Student: How does a small protein grip a site where methionines and aromatic rings surround a β-strand, with charged residues at the rim?

Tutor: It has to cover greasy surface while giving any buried polar group a partner. Here the site belongs to a GTP-binding protein from Dyella, and the binder is a 69-residue minibinder. Every structure and binding effect we discuss comes from computation rather than experiment.

Student: The target sequence is: MLDSEKNIKLLFLGPPGSGKTTAIRAISDTPPVSSEVPGTDVLLDGKTSTTVAFDYSTIRLNPNETLHVYGLPGQEYLDFMGAIVGPGALGAVLMLDASSQTLAQDCRTAVEQIARIDPNLRFVIGISKTDLTPTFSMETMYALARRMSLFVPIFCIDPRDPAQARQLVRALLYVL

The starting binder, our first baseline, is: MKKKRKVLVRVKLKSPKGDIEFFRPEERDEDLDDDEFLEEVKESVKDWKDVLGDDFDDDTDEDIEILDD

The two are predicted to dock like this:
């Protein structure tokens, strides 16, 4: 396992609206702060933007261990931010939105990005809004996971609930 | 030869504060029938009851479904 006198770096990834910031806020000892990265113009969807942001927060796991949690921005410039914020991460939480019309592609895109950050990065998946999405089923997610050979923990969670959000992080720490 | 394969197992843990449902990756010995594998999974899920937090203990109701593909 990890040294008990360490700072542990974790990433939260996933498309916009999946509940990343909500989950980070729910488990953090302090409200997450947004940090912006000044950069070159980023015209990913035809809009002019020169700044991208990530969330940062900390969780005191015990007196000797602090989790440093980074929520990365949306999919379109995640590679750029992954190169800046990703190095040194021990694991990641991938948040997906059950109500997304493109859930399968969202998952595939995010898993490919995790691999580009670090092909050995361990991760767990949290699927939000399952209670609000009558057409969602775990069988659909199972079929997707099987097709992609994803053998990682996959949870249905409400990111607004601190206990459920914490369960994701605890599951991640257990599989590191 | 070593006859193990990776599978996902669906687990639902029930508590007064709410249920949690998840897939857990497992390695299944192909020599085991479903009942034998289910017993192995029940033992490994006990570890996760402790990991997932204070709302779960050994008496927590659980539903386990083997997804054998």
């Amino acid at each position: 396992m990890l040294d008990s006198e360490k700072n542990i770096k974790l990433l939260f990834l996933g498309p916009p609206g999946s509940g990343k910031t909500t989950a980070i806020r729910a488990i953090s000892d302090t409200p997450p702060v947004s940090s912006e990265v000044p950069g070159t113009d980023v015209l990913l969807d035809g809009k002019t933007s020169t700044t991208v942001a990530f969330d940062y927060s900390t969780i005191r796991l015990n007196p000797n261990e602090t989790l440093h949690v980074y929520g990365l921005p949306g999919q379109e410039y995640l590679d750029f931010m992954g190169a800046i914020v990703g190095p040194g991460a021990l694991g990641a939480v991938l948040m997906l939105d059950a109500s997304s019309q493109t859930l399968a592609q969202d998952c595939r895109t995010a898993v490919e990005q995790i691999a580009r950050i670090d092909p050995n990065l361990r991760f767990v998946i949290g699927i939000s809004k399952t209670d609000l999405t009558p057409t969602f089923s775990m069988e659909t997610m199972y079929a997707l996971a099987r097709r992609m050979s994803l053998f990682v923990p996959i949870f249905c969670i409400d990111p607004r609930d601190p206990a459920q959000a914490r369960q994701l992080v605890r599951a991640l720490l257990y599989v590191l | 030869m070593k006859k193990k394969r990776k599978v996902l197992v669906r687990v639902k843990l029930k508590s007064p504060k709410g249920d949690i449902e998840f897939f857990r990756p497992e390695e299944r010995d192909e020599d085991l029938d479903d009942d034998e594998f289910l017993e192995e999974v029940k033992e490994s899920v006990k570890d996760w009851k402790d990991v997932l937090g204070d709302d779960f203990d050994d008496d927590t109701d659980e539903d386990i479904e083997i997804l054998d593909d």

How do they meet?

Tutor: The binder's second strand pairs with the target's strand, making backbone hydrogen bonds from E21 to target C156 and from F23 to target I154. Its first strand lies against target Y142 and F151, while helix residues W48, V51 and L52 cover the area around target F155 and Y174.

Student: Take K6→Y. This first-strand lysine rests against target F151.

Tutor: The predicted effect is strongly negative, and the candidate has no reliable placement on the target. A rigid ring may fit poorly where a flexible chain lay.

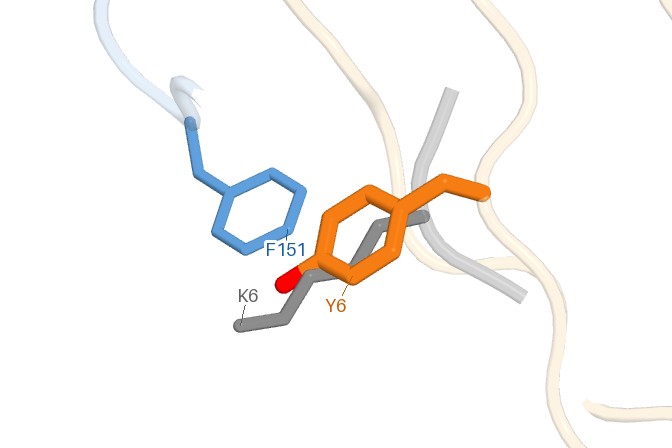
K6→Y beside target F151, with the old side chain gray, the new one orange and target residues blue. The close-ups each come from a single predicted structure, whose polar contacts are dashed; the text follows the consensus of the predictions, so the two can differ.

Student: What about P25→V? That second-strand proline touches target F151, V152 and P153.

Tutor: Again the prediction is sharply negative, with no trustworthy binding arrangement. Valine is also nonpolar, so proline's shape or backbone constraint probably matters.

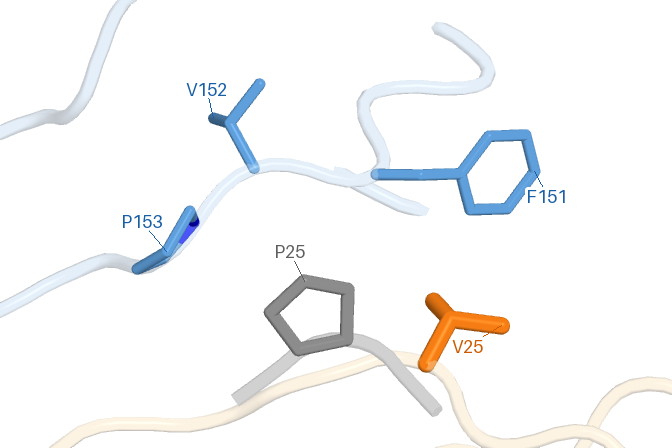
P25→V with target F151, V152 and P153.

Student: Next is F23→Y/D47→Y. F23 sits among target M138, M141, Y142 and I154, and D47, on the helix, grazes target Y174.

Tutor: The pair has a large negative predicted effect, leaving the complex uncertain. Burying a hydroxyl at 23 could be costly, but the mutations cannot be separated.

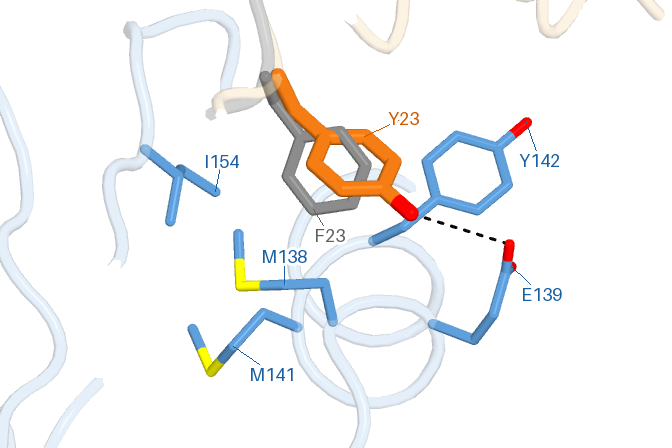
F23→Y amid target M138, E139, M141, Y142 and I154.

Student: And F23→L alone, in that same pocket?

Tutor: The predicted effect is positive, making this the baseline. Leucine keeps the same neighbors and the backbone bond to I154, although binder R10 loses touch with target M138. Perhaps the pocket accommodates leucine more comfortably than a broad ring.

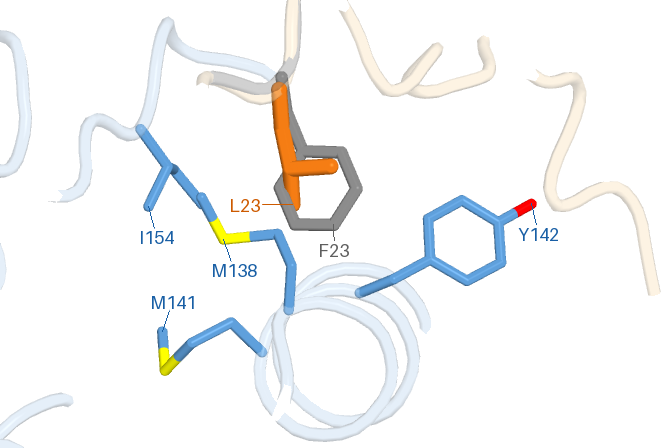
F23→L amid target M138, M141, Y142 and I154.

Student: V41→A/T60→S changes a helix residue and a loop residue, neither in lasting contact with the target.

Tutor: The predicted effect is neutral, so the baseline stays. Both replacements also remain off the interface, which probably explains it. Binder W48 picks up target V175 without evident benefit.

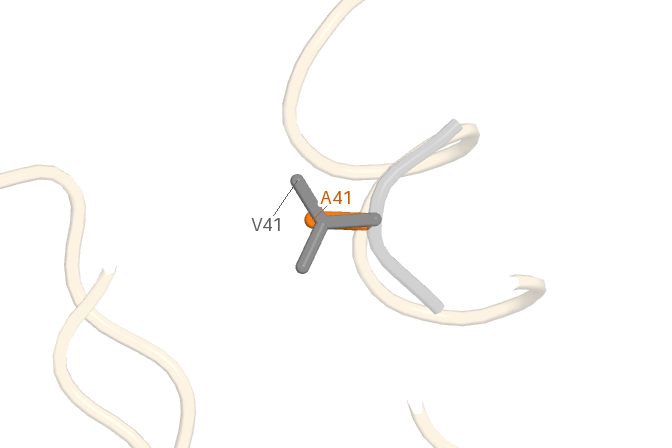
V41→A, with no target residue near enough to draw.

Student: How does K6→F fare in place of the lysine against target F151?

Tutor: It comes out negative in the prediction. Phenylalanine still meets F151, and binder W48 reaches target V175, so the contacts don't explain the loss. Neither aromatic tried here improves on lysine.

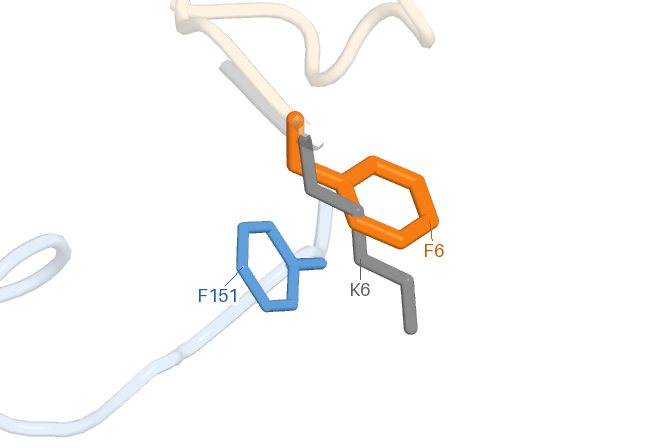
K6→F next to target F151.

Student: V51→L enlarges a helix residue lying against target R170 and Y174.

Tutor: Predicted binding is essentially unchanged, and we keep the baseline. Leucine touches the same residues, suggesting room for an extra carbon but no reward for it.

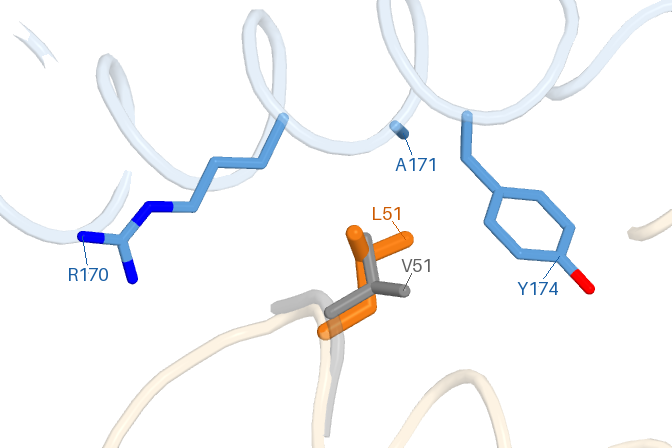
V51→L with target R170, A171 and Y174.

Student: L23→I swaps isomers in the pocket of target M138, M141, Y142 and I154.

Tutor: That has a negative predicted effect. Isoleucine keeps the backbone bond to I154 but no longer nestles against that residue, and a salt bridge gained between binder R10 and target E139 doesn't compensate. Branching next to the backbone probably fills this pocket less well.

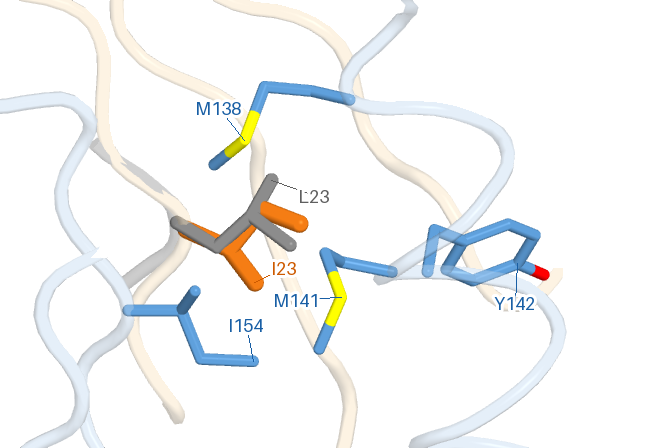
L23→I amid target M138, M141, Y142 and I154.

Student: L8→R puts a charge on the first strand, where leucine touches target Y142 and F151.

Tutor: The prediction is positive, and this candidate becomes the baseline. Arginine keeps those neighbors, reaches target A145 and R146, and hydrogen-bonds to the backbones of target A145 and L150. Its stem plausibly replaces leucine's greasy surface while its tip finds polar partners. Other contacts shift too: binder D69 replaces L67 in hydrogen-bonding to target Y142, R10 regains target M138, and L23 loses target M141.

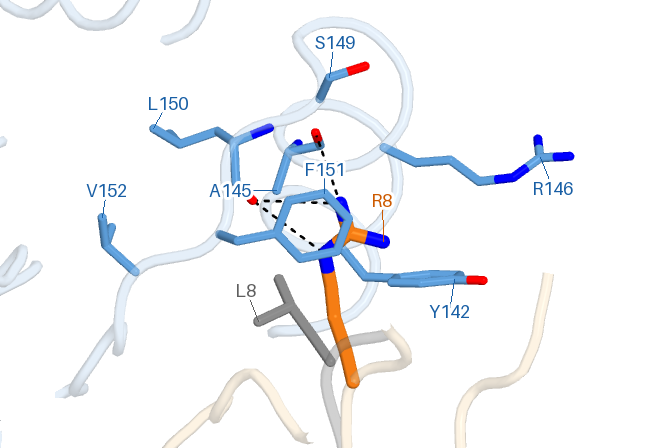
L8→R near target Y142, A145, R146, L150 and F151.

Student: Then L23→Q, where leucine currently contacts target M138, Y142 and I154?

Tutor: The predicted effect is heavily negative, and no convincing complex emerges. Glutamine is near leucine in size, but its amide would probably shed water without finding partners in that pocket.

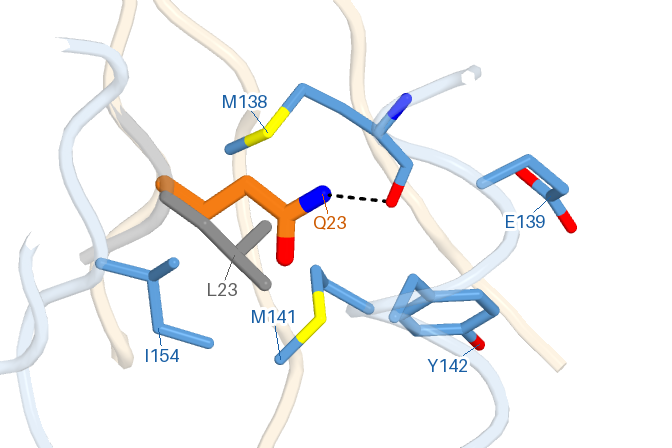
L23→Q amid target M138, E139, M141, Y142 and I154.

Student: R8→S shortens the arginine that spans target Y142, A145, R146 and F151 and bonds to the target's backbone.

Tutor: Here the predicted effect is negative. Serine retains only Y142. Binder D69 gains a backbone hydrogen bond to target R146, but E65 comes near the like-charged target E139. Serine may offer too little nonpolar surface to make up for the lost reach.

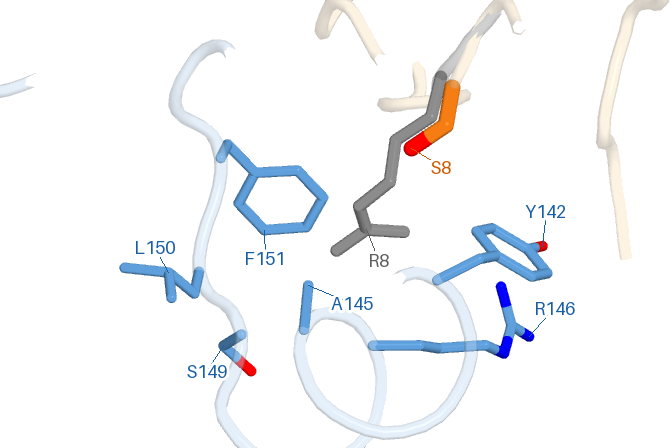
R8→S near target Y142, A145, R146, L150 and F151.

Student: Consider F22→H/P25→V. F22 lies against target F155, and P25 against target F151, V152 and P153.

Tutor: Together they are negative in the prediction. Histidine still meets F155, but both V25 and binder W48 lose target P153, and the binder's tail rearranges around target Y142. Uncovering P153 may contribute, though histidine could share the blame. Unlike the earlier valine candidate, this one, built on a different baseline, keeps a defined complex.

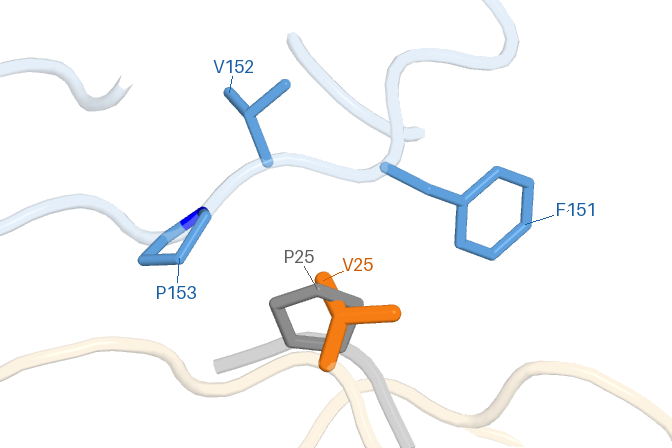
P25→V with target F151, V152 and P153.

Student: What happens with I20→G/L67→F? I20 contacts target F155 and Q167, and L67, in the tail, touches target Y142.

Tutor: A large negative effect is predicted, with no dependable docking position. Glycine removes a nonpolar side chain and may loosen the pairing strand, but the bulkier residue at 67 could also be responsible.

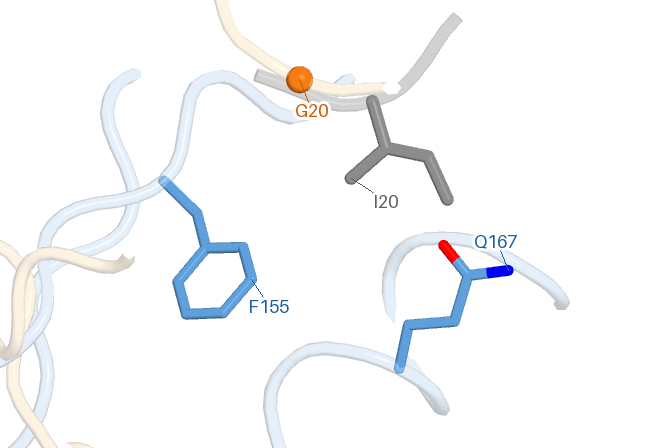
I20→G by target F155 and Q167, with the variant laid onto the earlier design's pose.

Student: F22→L/D68→E replaces the ring against target F155 and a tail aspartate that just brushes target Y142.

Tutor: The predicted effect is negative. Leucine still touches F155, and E68 makes a backbone hydrogen bond to Y142. Phenylalanine may cover F155 better, although neither replacement at 22 comes alone.

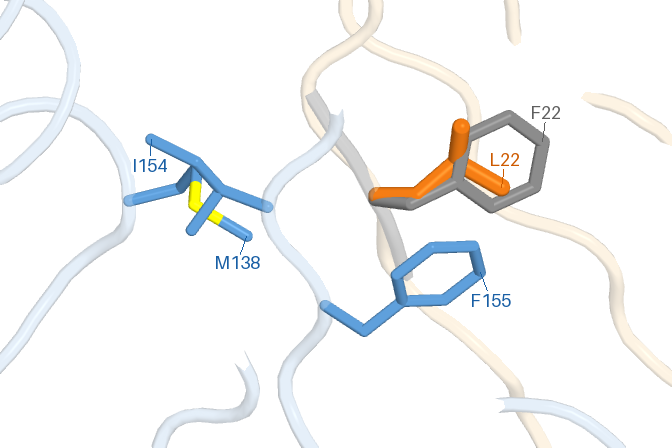
F22→L with target M138, I154 and F155.

Student: And P25→R, at the proline against target F151, V152 and P153?

Tutor: The prediction turns strongly negative, and the binder's position is unresolved. As with valine, losing the compact, constrained ring is a likely cause, here with a charge added beside nonpolar surface.

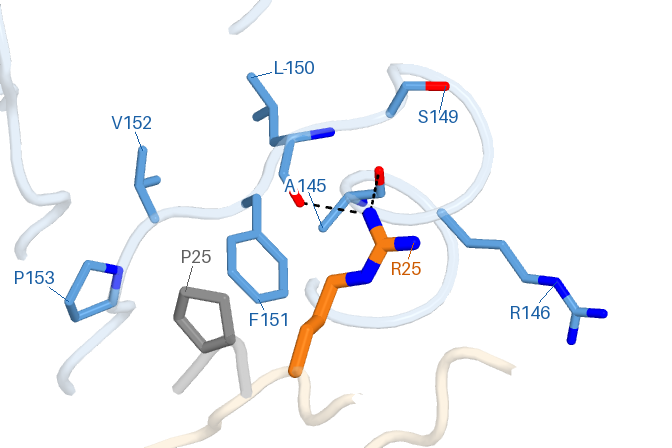
P25→R near target F151, V152, P153 and their neighbors.

Student: D19→Q/D55→E changes aspartates in the second strand and a loop. Neither has a consistent target contact.

Tutor: This pair has a positive predicted effect and is the new baseline. Q19 forms a backbone hydrogen bond to target Q164, while E55 touches target A163 and hydrogen-bonds to target Q167. Longer polar side chains may suit this rim, though neither mutation can take the credit alone.

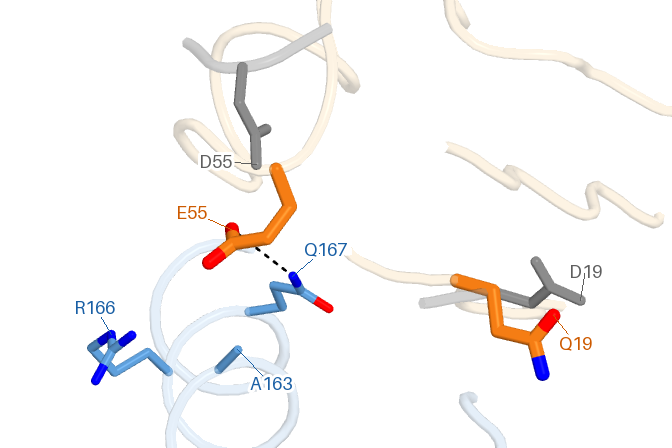
D55→E and D19→Q near target A163, R166 and Q167, with the old binder laid onto the new pose.

Student: How about R8→V/R24→M? R8 has its contacts with target Y142, A145, R146 and F151 and its backbone partners, while R24, on the second strand, skims target P153.

Tutor: The predicted effect is positive, so both mutations carry forward. Valine touches only Y142, and methionine makes no persistent contact. Binder L23 regains target M141 and E27 meets target F151, while R10 loses target M138 and F56 loses target Q167. These contacts don't clearly explain the gain. Valine is greasier than serine and favors strands, and removing arginines might ease repulsion near target R146, but the mutations are not isolated. Arginine's hydrogen bonds at 8 are evidently dispensable in this combination.

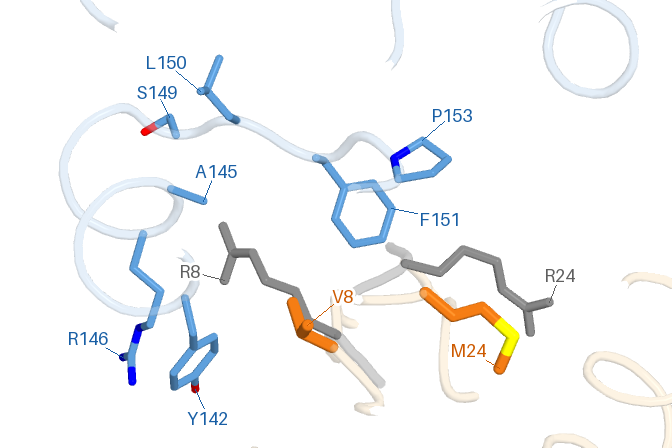
R8→V and R24→M near target Y142, A145, R146, F151 and P153.

Student: Which design is best overall?

Tutor: That last candidate, which carries L8→V/D19→Q/F23→L/R24→M/D55→E relative to the start. Its predicted binding is far better, and its modelled interface is confident. Its sequence is: MKKKRKVVVRVKLKSPKGQIEFLMPEERDEDLDDDEFLEEVKESVKDWKDVLGDEFDDDTDEDIEILDD

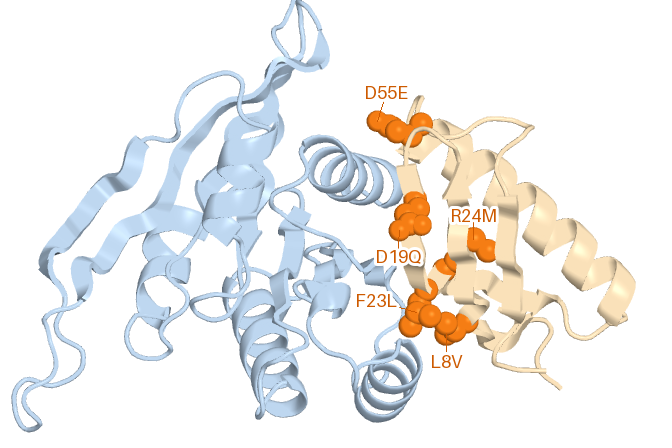
The final complex, with the target pale blue, the binder pale orange and side chains that differ from the start as orange spheres.

Student: So what does this target want from a binder?

Tutor: The predictions favor a strand paired with target I154 and C156 through binder positions 23 and 21. They prefer leucine at 23 for the pocket of target M138, M141, Y142 and I154, proline at 25 against target F151 to P153, and lysine at 6 beside F151. Binder I20 and F22 appear worth keeping over target F155, though that evidence comes from paired mutations. W48 and L52, never varied, extend the nonpolar cover, and 51 accepts valine or leucine.

At the edges, the predictions favor Q19 and E55 together, facing target Q164 and Q167. Position 8, beside target Y142, does well with arginine, or with valine accompanied by M24. They disfavor aromatics at 6, serine at 8, polar or β-branched residues at 23, and replacing the proline at 25.